How does a helical protein hold on to a surface where greasy side chains lie among exposed backbone groups and charges? It has to cover the hydrocarbon without stranding polar groups that give up their water. That was the problem posed by the large ribosomal subunit protein eL33 from the TACK group of archaea. All structures and binding effects here were predicted by computation, and none was measured in a laboratory.

The target sequence was: MSITVLKGSTGIIINYRRAKHDQKTNEILIKFPGINSEKTAAKLIGKKIIWESPKGKRIKGKIVATHGKKGTLRARMEKGIPGEAIGGQVILY

The starting design, a 90-residue minibinder, was: SEEEDIELAEEHVRIIRRVIRYMVETARRRVEELIRERGGELSAEEVAEEAREIVEETRRQYMEVKEELTENFLEELAERRRERAAREQQ

Here is the predicted structure of the unmutated complex.
Amino acid sequence: MSITVLKGSTGIIINYRRAKHDQKTNEILIKFPGINSEKTAAKLIGKKIIWESPKGKRIKGKIVATHGKKGTLRARMEKGIPGEAIGGQVILY
Amino acid sequence: SEEEDIELAEEHVRIIRRVIRYMVETARRRVEELIRERGGELSAEEVAEEAREIVEETRRQYMEVKEELTENFLEELAERRRERAAREQQ
Repeated sequence: MSITVLKGSTGIIINYRRAKHDQKTNEILIKFPGINSEKTAAKLIGKKIIWESPKGKRIKGKIVATHGKKGTLRARMEKGIPGEAIGGQVILY
Repeated sequence: SEEEDIELAEEHVRIIRRVIRYMVETARRRVEELIRERGGELSAEEVAEEAREIVEETRRQYMEVKEELTENFLEELAERRRERAAREQQ
């Protein structure tokens, strides 16, 4: 696997950073398939992502930090992401 | 309640189906790129072998994501059951 993740690459939303009963949160945890170390994941900090709903709603965000040692990333989105988005993809742009 | 647990499990299954769909789409795209870029240079047998390797690597990558999602689901389920048991003792 290349150590460089190209534009258009997809990550998967695996959780919200802070669990609550609210359906909206703007801080999420993301896993990019194939990125399994903190060192490799750190190279994505600062990069921009987009989440698109099934109906075409687009929410932009930014990768802000690593989370843990296994390559999970924390992102801050401009708007809250609905709970149905877990398992959905975000795209580097 | 049991209904809430079943609903959580059903949502988990829907999430896993979505991840599997992404895995298949990704593998297909990578194989298409292999054929487009190297199909004229490789024999049919060489293309098949390299395609097989792409599919297997893609599967490994996505299975790691699936495992984390499954761990999250199991953790959520266990927490809900502990909270429910605690309320029933009061």

The binder's first helix lay against target Ile86 and Gln89, and its second crossed target Ile12, Ile14 and Pro33. Every substitution was made in the binder, each time on the running best.

The first candidate changed glutamate 2 to leucine, glutamate 11 to arginine and tyrosine 22 to serine. Glu2 had no steady contact, Glu11 grazed target Gly83, and Tyr22 packed against target Ile12, Gly88 and Gln89. It scored above the start and became the running best. Ser22 hydrogen-bonded to target Gln89, while binder Val19 and Tyr62 gained packing. Losing the ring may have let the helices settle, though no substitution was tested alone.

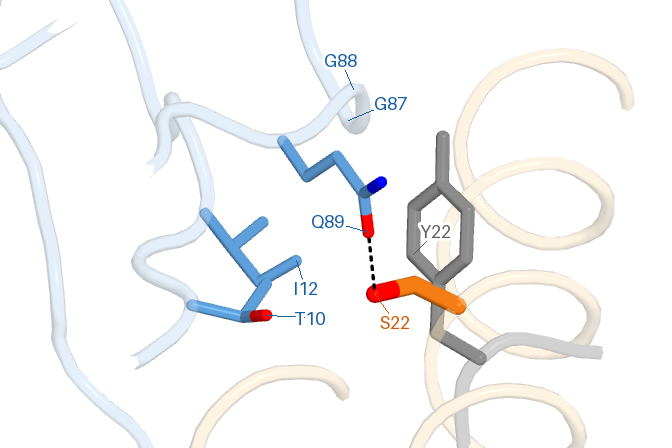
Tyrosine 22 to serine near target Ile12 and Gln89, with the old side chain gray, the new one orange and target residues blue. In every panel, a dashed line is a polar contact in that particular model; the text counts only contacts that most of the models share.

The next candidate took arginine 11 to lysine, arginine 29 to asparagine, glutamine 61 to arginine and glutamate 64 to leucine. Both arginines had only brushed the target; Gln61 rested on target Pro33 and Gly34, and Glu64 hydrogen-bonded to target Asn36. Predicted binding was far weaker, with no reliable pose. Disturbing the contacts along that loop was one possible cause.

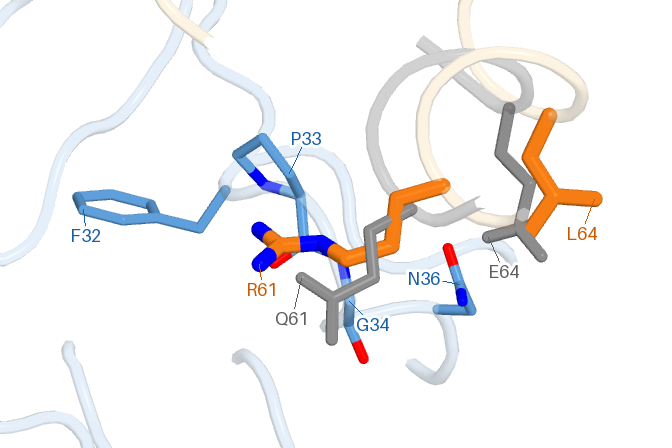
Glutamine 61 to arginine and glutamate 64 to leucine, overlaid on the earlier pose near target Pro33 and Asn36.

Then came arginine 18 to glutamine, valine 19 to alanine, valine 65 to alanine and leucine 69 to lysine. Arg18 had hydrogen-bonded to the backbone of target Glu84 and Ile86; the others packed on target Gly87, Ile12 and Ile14, respectively. This ranked far worse and found no convincing placement, probably because both helices lost hydrophobic surface.

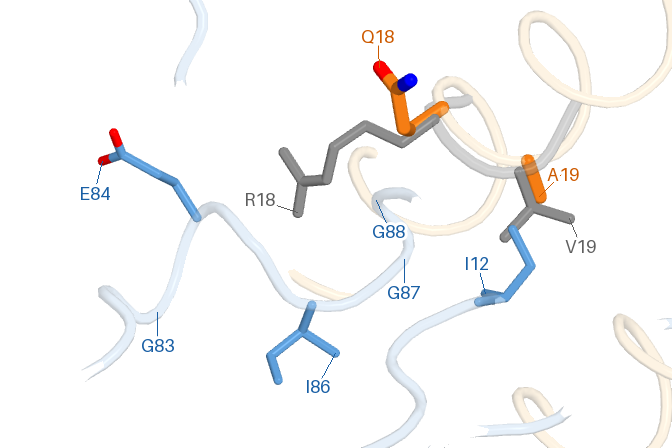
Arginine 18 to glutamine and valine 19 to alanine, overlaid on the earlier pose near target Ile86 and Gly87.

Another candidate combined arginine 11 to lysine, serine 22 to tyrosine, glutamine 61 to glutamate and lysine 66 to isoleucine. Ser22 had bonded to target Gln89 and Gln61 met target Pro33; the others made little or no contact. It ranked about level, and the running best stood. Tyr22 recovered its packing and Glu61 kept the loop contacts, suggesting that serine was not essential.

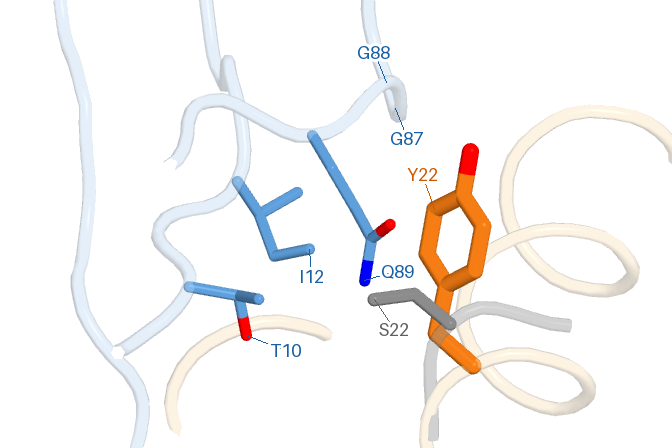
Serine 22 to tyrosine beside target Ile12, Gly88 and Gln89.

Next were glutamate 32 to arginine, glutamate 68 to methionine, phenylalanine 73 to tyrosine and glutamate 75 to arginine. Only Glu68 had steady contacts, packing on target Ile14, forming a salt bridge with Lys31 and hydrogen-bonding to Thr72. The set was predicted to strengthen binding and became the running best. Met68 packed on target Ile14 and Lys31. Covering their hydrocarbon may have been worth more than the polar bonds, although the other substitutions could have contributed.

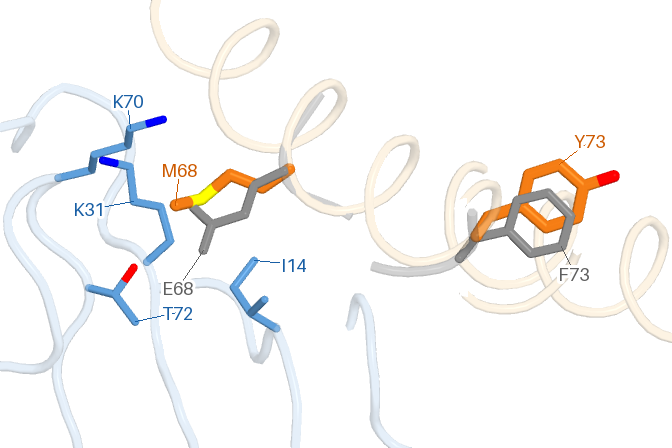
Glutamate 68 to methionine and phenylalanine 73 to tyrosine, with target Ile14 and Lys31.

On that background came arginine 18 to histidine, glutamate 57 to lysine, methionine 68 to glutamine and leucine 69 to isoleucine. Arg18 had bonded to the target's Ile86 backbone, Glu57 touched target Met1, and the other two covered target Ile14. The candidate scored far below the running best. His18 bonded to the target's Glu84 backbone instead, Lys57 lost contact, and Gln68 traded target Lys31 for Thr72. Ile69 kept its packing, so those other shifts seemed likelier causes.

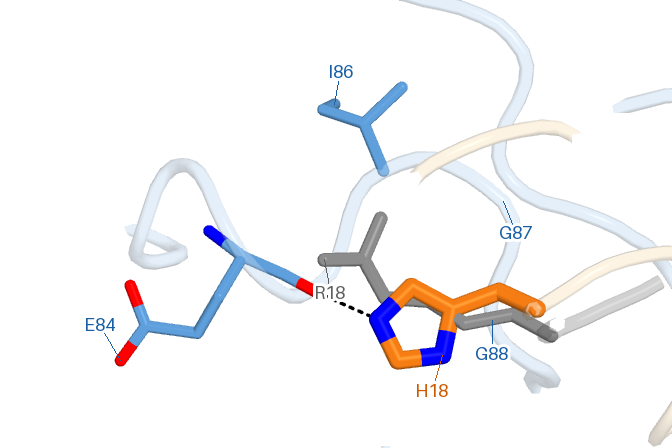
Arginine 18 to histidine near target Glu84 and Ile86.

The following candidate changed isoleucine 15 to valine, glutamate 57 to lysine, glutamate 64 to asparagine and leucine 69 to aspartate. These positions had contacted target Ile86, Met1, Asn36 and Ile14, respectively. It ranked far worse, without a dependable pose. A carboxylate facing isoleucine was a plausible liability, since burying charge is costly.

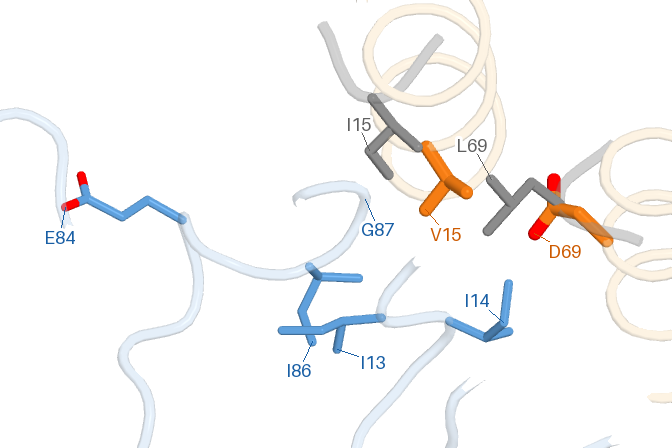
Isoleucine 15 to valine and leucine 69 to aspartate near target Ile86 and Ile14.

Valine 19 to tryptophan came with glutamate 25 to proline and tyrosine 62 to alanine. Val19 had sat on target Gly87, Glu25 bonded to target Gln89, and Tyr62 covered target Ile12 and Pro33. Predicted binding was much weaker, and placement was uncertain. Tryptophan may have crowded the interface, proline bent the helix, or alanine left a gap.

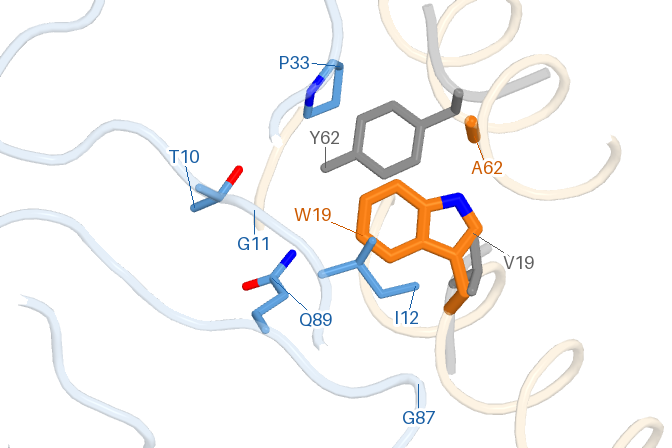
Valine 19 to tryptophan and tyrosine 62 to alanine near target Gly87, Ile12 and Pro33.

Next, isoleucine 15 to phenylalanine joined threonine 26 to valine, glutamate 64 to glutamine and asparagine 72 to aspartate. Ile15 had packed on target Ile86 and Glu64 bonded to target Asn36; the others made glancing contact. This scored far below the running best. In a different pose, Phe15 spread across target Ile12, Ile14, Ile86 and Gly87, and Asp72 paired with target Lys31. The new contacts apparently did not repay the rearrangement.

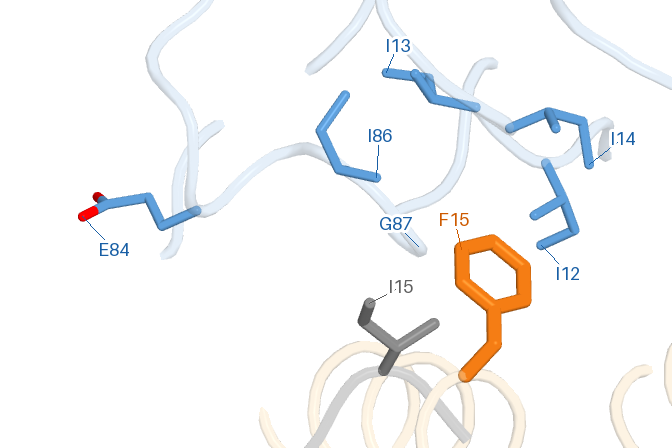
Isoleucine 15 to phenylalanine among target Ile12, Ile14 and Ile86.

Another candidate made isoleucine 15 to leucine, glutamate 25 to aspartate and arginine 29 to aspartate. The old residues had met target Ile86, Gln89 and, faintly, Thr10. These substitutions were predicted to weaken binding greatly. Leu15 still reached target Ile86, but neither aspartate held contact, the pose shifted, and binder Arg18 lost its backbone bond. Both shape and reach may have mattered.

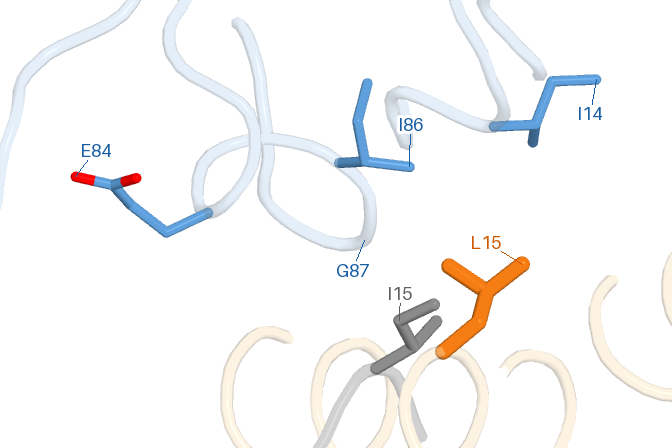
Isoleucine 15 to leucine beside target Ile86.

Then came arginine 29 to asparagine, glutamine 61 to leucine, tyrosine 62 to arginine and valine 65 to glutamine. Arg29 had skimmed the target, while the other three surrounded target Pro33. The candidate ranked far worse and had no trustworthy pose. Polar groups at 62 and 65 probably suited that hydrophobic patch poorly.

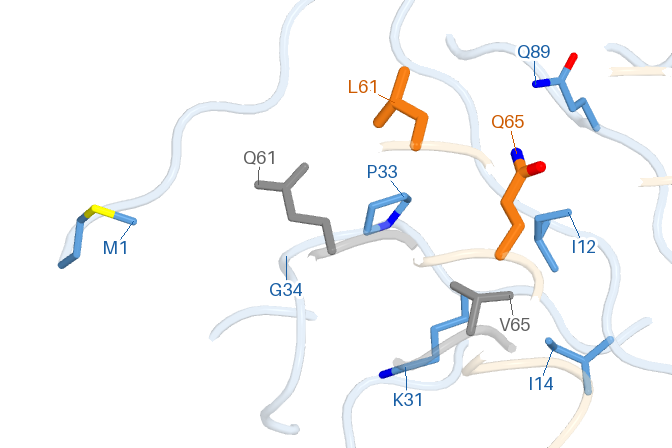
Valine 65 to glutamine and glutamine 61 to leucine around target Pro33.

The next combination was serine 22 to tyrosine, glutamine 61 to glutamate and methionine 68 to glutamate, at positions touching target Gln89, Pro33, and Ile14 with Lys31. Predicted binding was far weaker. Tyr22 and Glu61 packed as they had before, while Glu68 bonded to target Thr72 but left Lys31. The first two had been tolerated on the previous background, which pointed toward the loss of methionine.

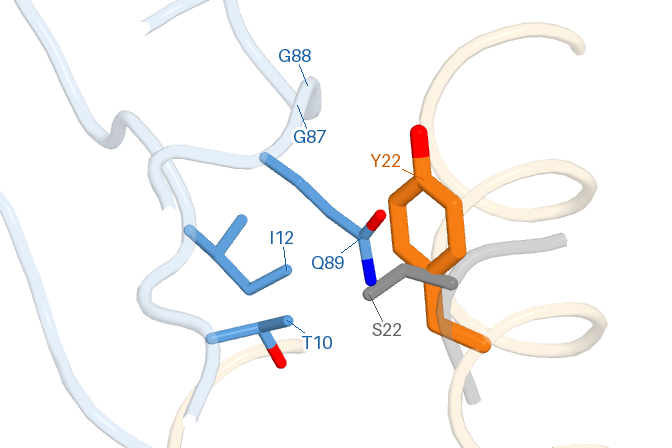
Serine 22 to tyrosine near target Gly88 and Gln89.

A further candidate carried isoleucine 15 to leucine, serine 22 to alanine, glutamate 64 to phenylalanine and leucine 69 to tyrosine. Their predecessors had contacted target Ile86, Gln89, Asn36 and Ile14, respectively. It scored far below the running best, with no credible placement. Added bulk and lost hydrogen bonds could both have contributed.

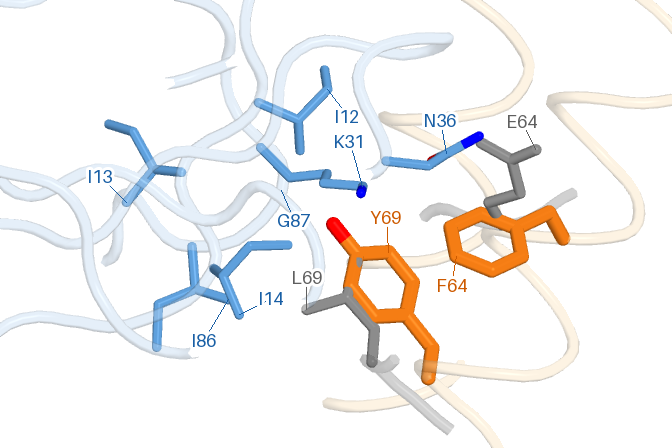
Leucine 69 to tyrosine and glutamate 64 to phenylalanine, overlaid on the earlier pose near target Ile14 and Asn36.

Glutamate 49 to arginine accompanied glutamate 57 to leucine and methionine 68 to alanine. Glu49 had no steady partner, Glu57 touched target Met1, and Met68 covered target Ile14 and Lys31. This ranked far worse. Leu57 lost contact, Ala68 scarcely reached target Ile14, and the pose shifted. Alanine was probably too short for the job.

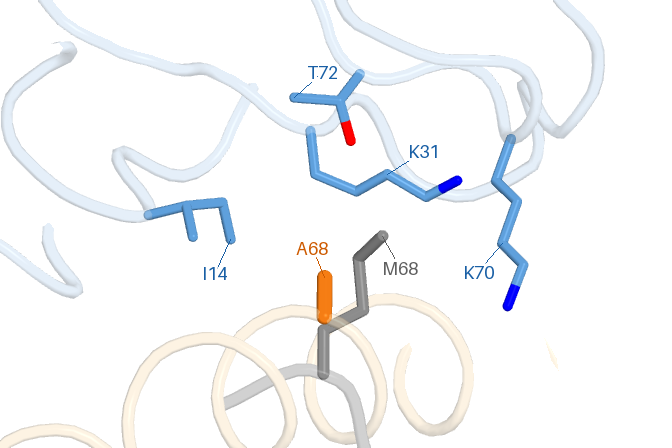
Methionine 68 to alanine near target Ile14 and Lys31.

Next came glutamine 61 to aspartate, glutamate 64 to leucine and methionine 68 to glutamine, opposite target Pro33, Asn36 and Ile14. Predicted binding was weaker. Asp61 kept its packing, but Leu64 only grazed target Asn36, and Gln68 again swapped target Lys31 for Thr72. Either loss could have explained the drop.

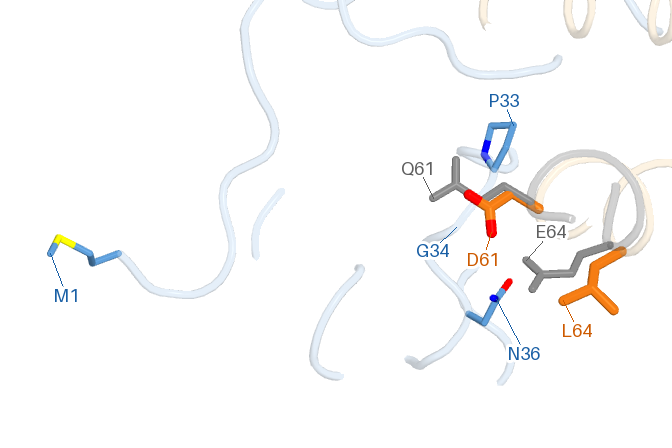
Glutamine 61 to aspartate and glutamate 64 to leucine beside target Pro33, Gly34 and Asn36.

Another candidate changed arginine 18 to phenylalanine, valine 19 to histidine, serine 22 to leucine and glutamate 25 to leucine. The old residues had lined the target from Ile86 to Gln89. It ranked far worse and yielded no secure pose, plausibly because the hydrogen bonds along this stretch were stripped away.

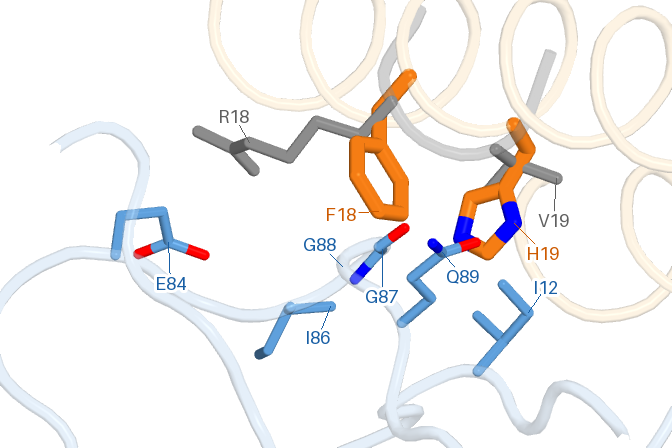
Arginine 18 to phenylalanine and valine 19 to histidine, overlaid on the earlier pose near target Ile86 and Gly87.

Then arginine 11 to isoleucine joined isoleucine 15 to valine, arginine 18 to glutamine and valine 65 to tryptophan. Arg11 had by now formed a salt bridge with target Glu84, Ile15 and Arg18 engaged target Ile86, and Val65 nestled among target Ile12, Lys31 and Pro33. Predicted binding was much weaker, with no reliable placement. Tryptophan may have overfilled its space while the first helix lost its anchors.

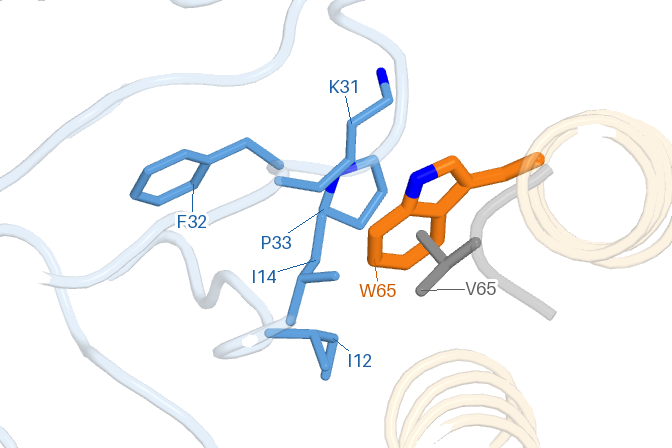
Valine 65 to tryptophan among target Ile12, Lys31 and Pro33.

Arginine 11 to lysine, isoleucine 15 to leucine and glutamate 64 to glutamine altered the partners of target Glu84, Ile86 and Asn36. The candidate scored far below the running best. Leu15 and Gln64 kept their partners, but Lys11 lost the salt bridge, and binder Val19 and Val65 lost some packing. Lysine had been tolerated earlier, so leucine's different branching may have mattered.

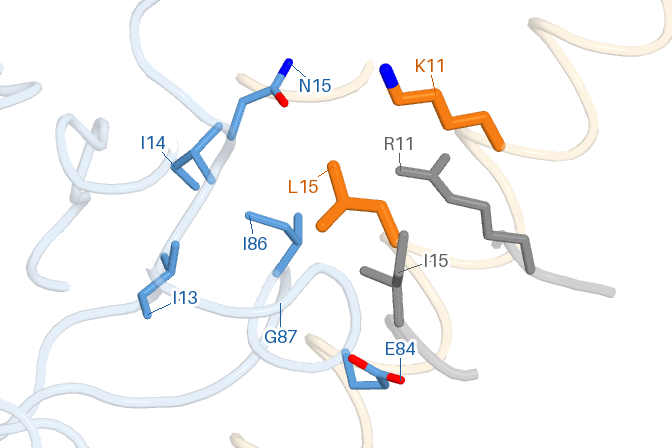
Isoleucine 15 to leucine and arginine 11 to lysine near target Ile86 and Glu84.

Isoleucine 15 to arginine came with tyrosine 62 to phenylalanine, glutamate 64 to methionine and valine 65 to threonine. These positions had touched target Ile86, Ile12, Asn36 and Pro33, respectively. The set was predicted to weaken binding sharply and gave no dependable pose. Polar groups at 15 and 65 probably disrupted hydrophobic packing.

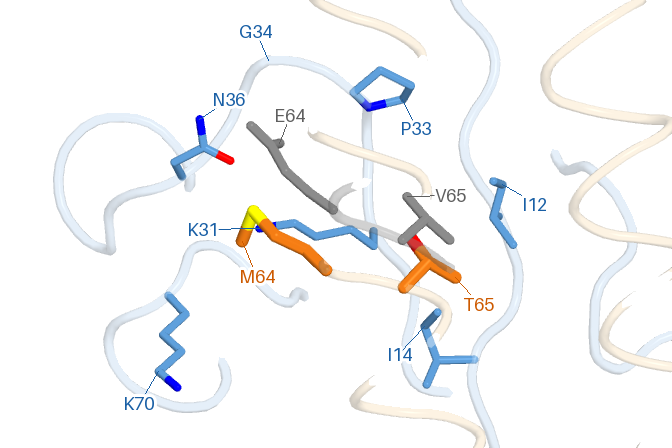
Valine 65 to threonine and glutamate 64 to methionine near target Pro33 and Asn36.

The overall best was therefore the candidate that introduced Met68, retaining Leu2, Arg11 and Ser22 and adding Arg32, Tyr73 and Arg75. It ranked far better than the start, with a confidently predicted interface.

Its sequence was: SLEEDIELAERHVRIIRRVIRSMVETARRRVRELIRERGGELSAEEVAEEAREIVEETRRQYMEVKEMLTENYLRELAERRRERAAREQQ

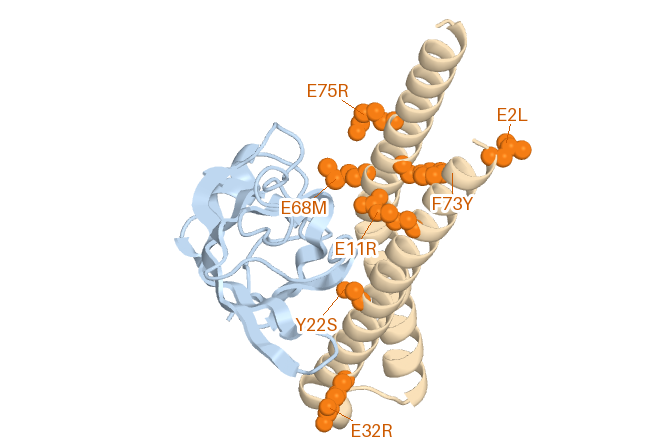
The final complex, target pale blue and binder pale orange, with side chains that differ from the start as orange spheres.

What did this target want? With the caution that substitutions always came in groups, the predictions favored closely fitted hydrophobic binder residues: Ile15 on target Ile86, Val19 on Gly87, Tyr62 and Val65 on Ile12 and Pro33, Leu69 on Ile14, and a long, nonpolar Met68 across Ile14 and Lys31. Around these they favored polar residues: binder Arg18 reaching the target's Ile86 backbone, Glu25 and Ser22 meeting Gln89, Glu64 meeting Asn36, and possibly Arg11 pairing with Glu84. Binder positions 22 and 61 seemed more forgiving. The predictions argued against charge or extra bulk at the small hydrophobic positions, against a short or polar side chain at 68, and against assuming that even leucine could stand in for Ile15.